# A nanobody interface with cgi121

The starting design was a 124-residue nanobody (VHH) that could not be placed with confidence on its target, the EKC/KEOPS complex subunit cgi121 of Schizosaccharomyces pombe.

Target sequence: MILPLFPETQVHVFVYENVSNCAAIHEQLISQNPIYDYAFLDAATILYKKQVYSAIIRALEDRRDEQMKTKTIHSEVILSLSPKTEISSAFRQFSMTKKSKNIVVVKIDSKLTEEEEFERLDKLVEGNRVEFSDEELQKLIDFKVLKKNYKLDPSTLENPLASILSSIALRGYS

Starting nanobody: QVQLVESGGGLVQAGGSLRLSCAASGRTFKGYAMAWFRRAPGKEREFVATISWRGGSTFYTDSVKGRFTISRDHAKNTVSLQMNSLRPEDTAVYYCAAEPAYALFDTASEYDYWGQGTRVTVSA

In silico complex, binder last:
């Protein structure tokens, strides 16, 4: 996928449900294994496609403007999901953990087609790929976690999307 | 009641300049991307430019790139379109639009909030 604001940057997003090897993936991420150079997100924290795309765009904006706070573009995506500036909080709240069941995986600066990237990723993730769609994400979300992460209250529950996206855009400016 | 209100349209000679402004009332669009679209006589609404909330990311349709500049002023809750080197083909009604954090899209259907438009006429 090509984003209009970043026409030279190819991005792929994959969703896996019922992942059995999150602990193994987590060990590889700690070891900084370059084969695992993706952003691994806990799907329990992701309700909308637009939530992921907004975090990607913010990370790419910060890279272009030399304002990144983390060492890689993929770690910057994880930070960019957070309404807060604290890196450790963002990773605690949004990253895949050893206990995660469903994941969203982001690849930025891909040199591969979506299918070629999927073939590589599928060797690493033991789970079932599902469509990256709002319909599938709604099945995997934990609304309790979402509400806590973005401080949603009854006044925002009618349209949580706008509140979530504003939080991502406003990080560091409120 | 939420409104986006465009201003600054008018008649201008080819080669001239205009500055359009879009003011929000009834709510602030903090965290929103803002865009300009235009509708020429007999045509569908087409994308012109978009700007992210932070103002650092802009995107322009090819026909206006280098001639038009989108900008925003957070203190005034406004977005502006500076239009230079105007051509007769720029004649249109110009619309301001807003959507949460979507400096991603050049498609009108992705925008939830719209102004009523301001007319720009460029004479030969």
């Amino acid at each position: 996928m090509i984003l209009p604001l970043f026409p030279e940057t190819q991005v792929h997003v994959f969703v896996y449900e019922n992942v059995s090897n999150c602990a193994a993936i987590h060990e590889q991420l700690i070891s900084q294994n370059p084969i695992y150079d993706y952003a691994f997100l806990d799907a329990a924290t992701i309700l909308y496609k637009k939530q992921v795309y907004s975090a990607i765009i913010r990370a790419l904006e910060d890279r272009r403007d030399e304002q990144m706070k983390t060492k890689t573009i993929h770690s910057e995506v994880i930070l960019s999901l957070s309404p807060k500036t604290e890196i450790s909080s963002a990773f605690r709240q949004f990253s895949m953990t050893k206990k995660s069941k469903n994941i969203v995986v982001v690849k930025i600066d891909s040199k591969l087609t979506e299918e070629e990237e999927f073939e590589r990723l599928d060797k690493l993730v033991e789970g079932n790929r599902v469509e990256f769609s709002d319909e599938e994400l709604q099945k995997l979300i934990d609304f309790k976690v979402l509400k806590k992460n973005y401080k949603l209250d009854p006044s925002t529950l009618e349209n949580p999307l706008a509140s979530i996206l504003s939080s991502i855009a406003l990080r560091g400016y409120s | 009641q939420v409104q986006l209100v465009e201003s600054g349209g008018g008649l201008v000679q080819a080669g001239g300049s205009l500055r359009l402004s879009c003011a929000a009332s009834g709510r602030t669009f903090k965290g929103y991307a803002m865009a300009w679209f235009r509708r020429a006589p007999g045509k569908e609404r087409e994308f012109v430019a978009t700007i992210s909330w932070r103002g650092g990311s802009t995107f322009y349709t090819d026909s206006v790139k280098g001639r038009f500049t989108i900008s925003r002023d957070h203190a005034k809750n406004t977005v502006s379109l500076q239009m230079n080197s105007l051509r007769p083909e720029d004649t249109a009604v110009y619309y301001c639009a807003a959507e949460p954090a979507y400096a991603l899209f050049d498609t009108a259907s992705e925008y939830d909030y719209w102004g009523q438009g301001t007319r720009v006429t460029v004479s030969a």

Structures and outcomes alike were computed rather than measured, with each variant judged by a structure prediction model's interface score. Residues are numbered sequentially along each chain, without an antibody numbering scheme. Each trial mutated the best nanobody so far, called the working design, and was compared with it.

## CDR2 and the start of CDR3

Trial 1 combined S57N in CDR2 with A103Y in CDR3, at positions with no assignable contacts. The variant was comparable by the score and was set aside. Its placement remained too uncertain to interpret.

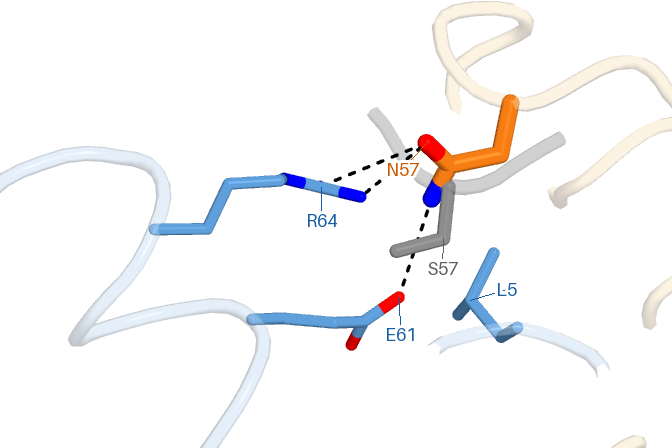
S57N near target L5, E61 and R64, with the old side chain gray, the new one orange and target residues blue. These views use one predicted model apiece and draw its polar contacts as dashes; the text goes by what most predictions agree on, which may be fewer bonds.

Trial 2 made S57D/A101G, again at residues without known partners. The score was essentially unchanged, no reliable pose emerged, and the starting sequence was kept.

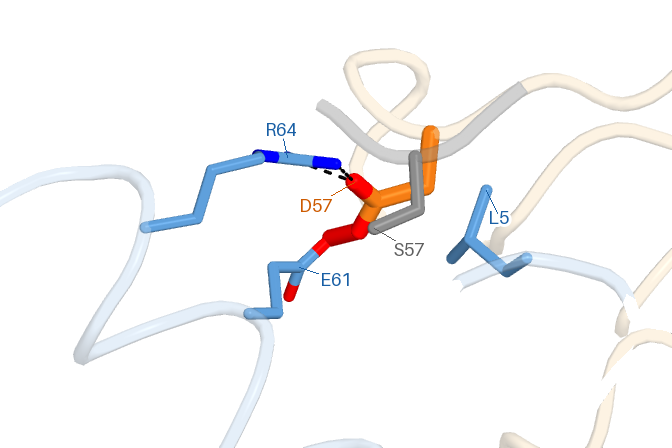
S57D with target L5, E61 and R64.

Trial 3 introduced G56E/A101G into the same unplaced nanobody. The result was far superior by the score and became the working design. Binder E56 made a backbone hydrogen bond to target R64, although it lay near the like charge of target D65. Binder G101 grazed target L165, S166 and A169, where losing a methyl group may have eased the approach to the helix. A101G had not helped alongside S57D, however, and neither mutation was tested alone.

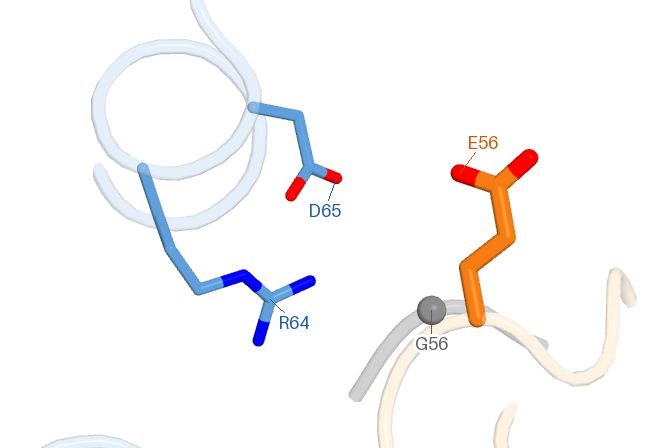
G56E with target R64 and D65.

Trial 4, T50S/E56G, changed a threonine that brushed target L5 and the glutamate beside target R64 and D65. It was probably inferior by the score and was dropped. Binder S50 had no stable contact, while G56 kept the backbone bond to target R64, which therefore needed no side chain. CDR3 gained contacts with target I57 and K50, but binder Y102 left target L5. Reduced packing around that leucine may have been the cost.

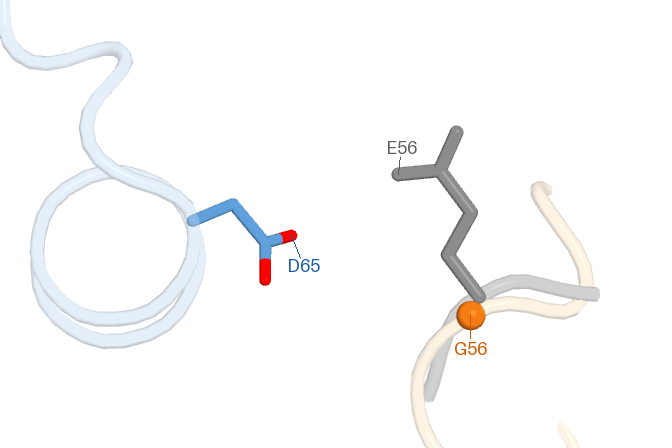
E56G with target D65.

## The loops along the target helices

Trial 5 made K30W/S52K/E99T/E110D. Binder K30 had rested against target L170 and S174, S52 had lightly touched target E61, and E99 and E110 had formed salt bridges with target K50. By the score the variant was far inferior, and it was discarded. W30 retained only L170, K52 skimmed L5 and E61, and the bridges to K50 disappeared. Despite new contacts with target Y173 and R58, CDR2 lost its salt bridge to E61 and its backbone bond to R64. The longer lysine may have displaced that loop, but no single cause was isolated.

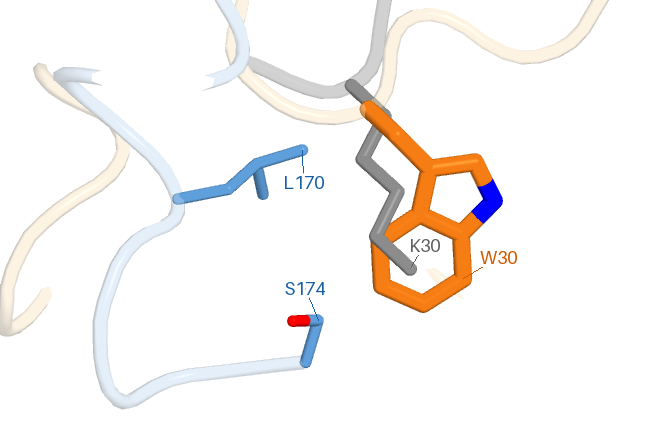
K30W with target L170 and S174.

Trial 6 made R27S/E56S/L104I/D106N. Binder R27 and D106 had lacked steady partners, E56 had adjoined target R64 and D65, and L104 had lain against target K50 and Y53. This combination proved far superior by the score and was carried forward. S56 kept the backbone bond and, along with binder S52, gained a hydrogen bond to target E61. I104 preserved the leucine's contacts and N106 met target P4, although other CDR3 packing on target L3 and L5 lapsed. Exchanging a carboxylate for a small hydrogen-bond donor plausibly suited the acidic patch, though its contribution could not be separated.

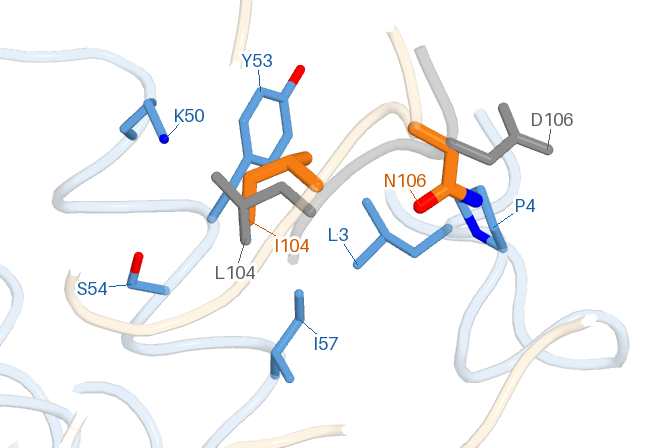
L104I and D106N with target L3, P4, K50, Y53, S54 and I57.

Trial 7, S27F/I104V, altered a noncontacting serine and the isoleucine against target K50 and Y53. It scored about level with the working design and was not adopted. F27 found no partner and V104 kept the same ones, suggesting that a smaller aliphatic side chain sufficed. Binder R54 gained a salt bridge to target D65 while easing away from target R58 and E61.

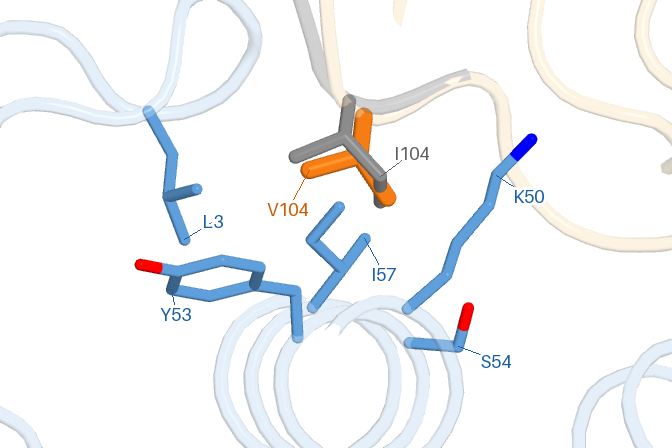
I104V with target L3, K50, Y53, S54 and I57.

Trial 8 made S27F/G31P, pairing the same substitution at position 27 with one at a glycine that only grazed target S166, A169 and L170. The pair was far inferior by the score and was rejected. P31 pressed against those residues and its neighbours gained contacts, but binder K30 lost target L170, and binder S52 and R54 lost interactions with target E61. Because S27F had been tolerated before, proline was the likelier cause, perhaps through its bulk or restricted backbone.

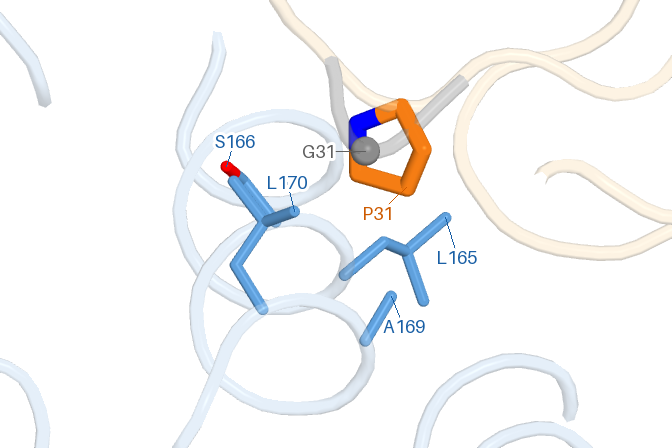
G31P with target L165, S166, A169 and L170.

Trial 9 made S52N/W53I/T58D/N106W/E110Q. Binder W53 had covered target A169, L170 and Y173 and hydrogen-bonded to the A169 backbone. S52 had bonded to target E61 and N106 had met target P4, while T58 and E110 had brushed target L5 and K50, respectively. The outcome was far inferior by the score, and nothing was retained. N52 and W106 kept their partners, Q110 made a backbone bond to K50, and D58 had no steady contact. I53 reached only L170, and among other shifts binder R54 lost its salt bridge to target D62. Losing the broad indole and its hydrogen-bond donor was one possible explanation.

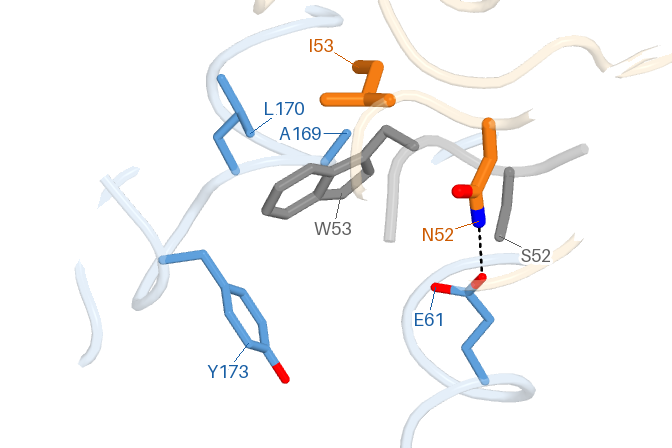
W53I and S52N with target E61, A169, L170 and Y173.

Trial 10 made S27R/A35G/S57A/E99T/S109D. Of the replaced residues, only S57, hydrogen-bonded to target E61 and R64, and E99, paired with target K50, had made steady contacts. The variant was superior by the score and became the working design. A57 settled against target F6 and E61, with a backbone bond to the latter, while the other new residues had no stable partners. Binder R54 gained a salt bridge to target D65 and a bond to the E61 backbone, and binder S56 also bonded to D65. A better seated CDR2 may have outweighed losing the K50 bridge and the contact of binder F105 with target M1, although no individual mutation could be credited.

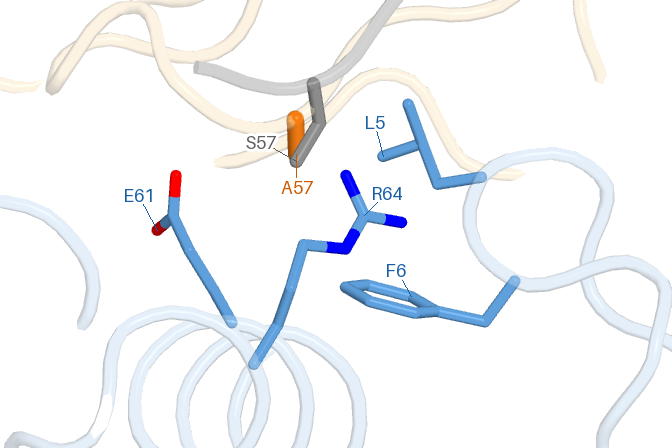
S57A with target L5, F6, E61 and R64.

## CDR3 and CDR1 near the target's termini

Trial 11, F105Y/N106S, changed residues that lay against target Y53 and P4, respectively. The score hardly moved, and the working design stood. Both contacts survived, Y105 added target M1 and binder I104 added target I57, while binder Y32 lost target S166. Contact with P4 evidently did not require asparagine.

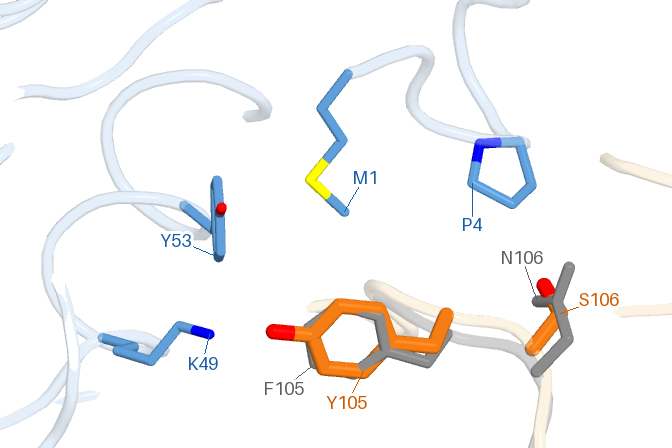
F105Y and N106S with target M1, P4, K49 and Y53.

Trial 12, F105Y/A108P, altered the same ring on target Y53 together with a noncontacting alanine. It was neither clearly superior nor inferior by the score and was not kept. Y105 reached target M1, K50 and Y53, binder W53 packed against target A169, and P108 remained off the interface. The extra contacts brought no predicted benefit.

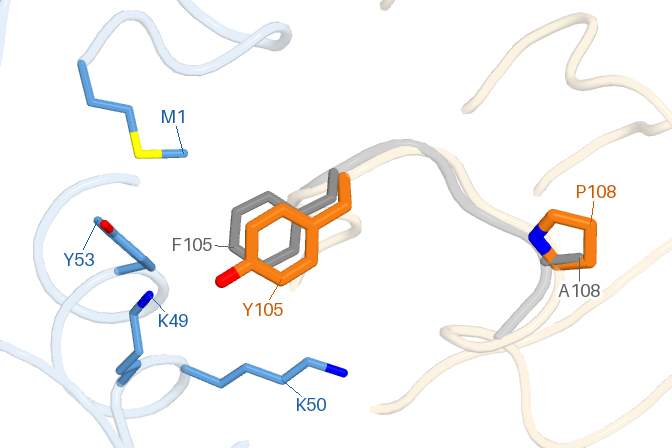
F105Y and A108P with target M1, K49, K50 and Y53.

Trial 13 tested G31E alone, at the glycine skimming target S166, A169 and L170. The mutant was far inferior by the score and was discarded. E31 packed against S166 and L170. Although binder W53 and A57 gained contacts, binder Y32 lost target S166, and R54 and A57 lost interactions with target E61. As with proline, added bulk here appeared to disturb CDR2, though a need for glycine's backbone flexibility would also fit both results.

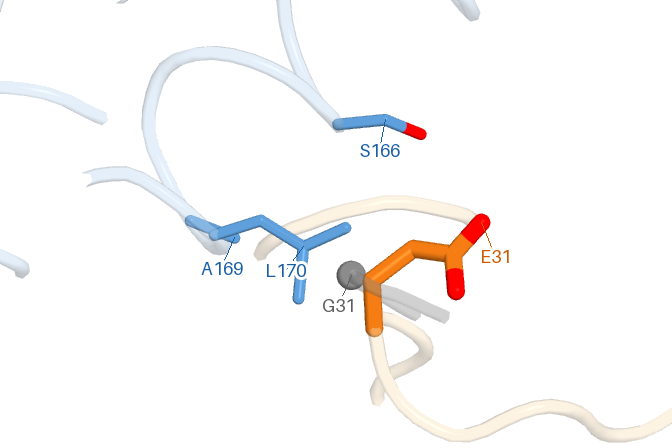
G31E with target S166, A169 and L170.

Trial 14 made T58I/T99V/F105Y. Binder T58 had brushed target L5, T99 had lacked a partner, and F105 had rested on target Y53. The variant was roughly equivalent by the score and was passed over. I58 only grazed target L5 and R64, V99 stayed out of contact, Y105 again added target M1, and binder A57 reached L5. Positions 58 and 99 were perhaps too peripheral to reward greater hydrophobicity.

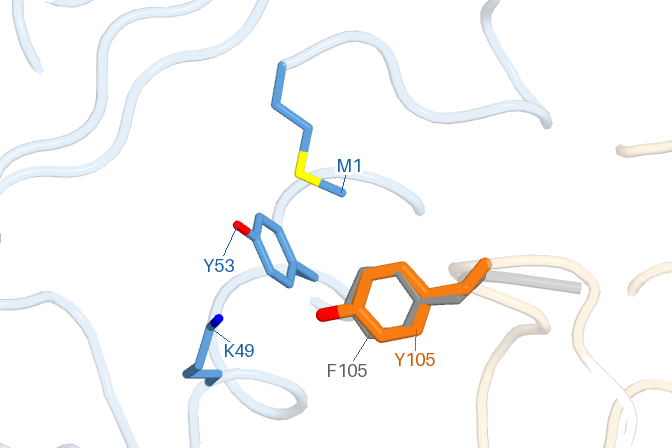
F105Y with target M1, K49 and Y53.

Trial 15, K30I, replaced the lysine lying against target L170. It left the score about the same and was not adopted. I30 kept that contact, suggesting that lysine had contributed through its aliphatic stem more than its charge. Binder F105 regained target M1, while Y32 and Y102 lost target S166 and L5, respectively.

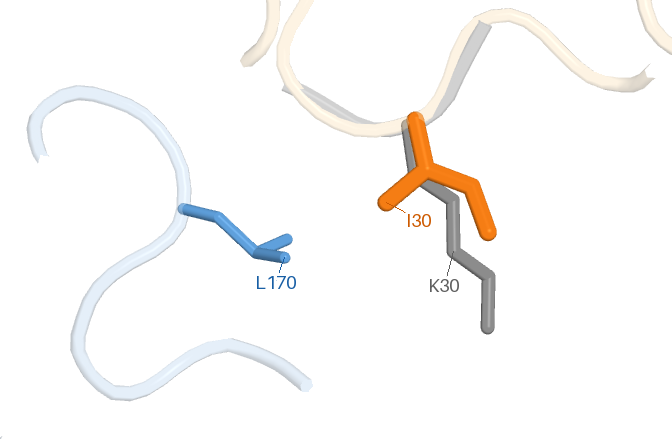
K30I with target L170.

## The interface as a whole

The best design was that of trial 10. It differed from the start by A35G/G56S/S57A/E99T/A101G/L104I/D106N/S109D, was far superior to it by the score, and had a confidently predicted interface.

Final nanobody: QVQLVESGGGLVQAGGSLRLSCAASGRTFKGYAMGWFRRAPGKEREFVATISWRGSATFYTDSVKGRFTISRDHAKNTVSLQMNSLRPEDTAVYYCAATPGYAIFNTADEYDYWGQGTRVTVSA

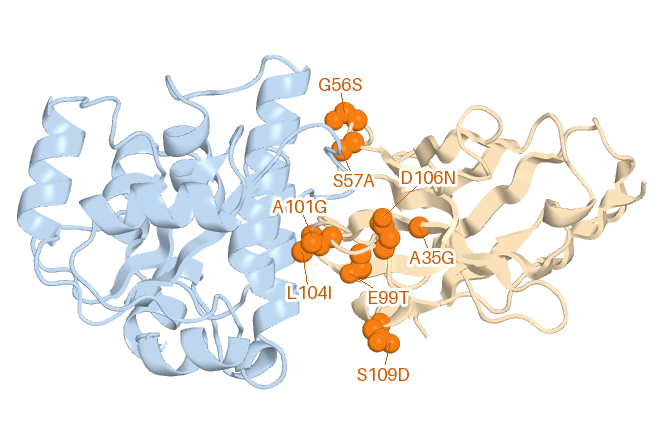
The final complex, with the target pale blue, the binder pale orange and side chains that differ from the start as orange spheres.

The predictions favored a CDR2 matched to the target's acidic E61, D62 and D65. Small hydrogen-bond donors at binder positions 52 and 56 engaged this patch, R54 supplied salt bridges, and a compact A57 fitted against target F6 and E61. In CDR3, Y102 spanned target L5, S54, I57, R58 and A169 and also hydrogen-bonded to E61, although it was never varied.

Around this polar centre, the models favored nonpolar packing. Binder W53 and an aliphatic stretch at position 30 covered target L170, F59 met target P4 and L5, and P100 met target A162 and L165. An aliphatic residue at binder position 104 and an aromatic one at 105 lay on target Y53, and both tolerated conservative exchange.

The clearest predicted liability was replacing binder G31. Less certainly, because those mutations came in groups, the predictions disfavored larger residues at 52, removal of W53, and glutamate in place of serine at 56. Salt bridges to target K50 appeared dispensable, and added contacts at the rim offered no predicted gain, least of all when CDR2 lost part of its hold on the acidic helix.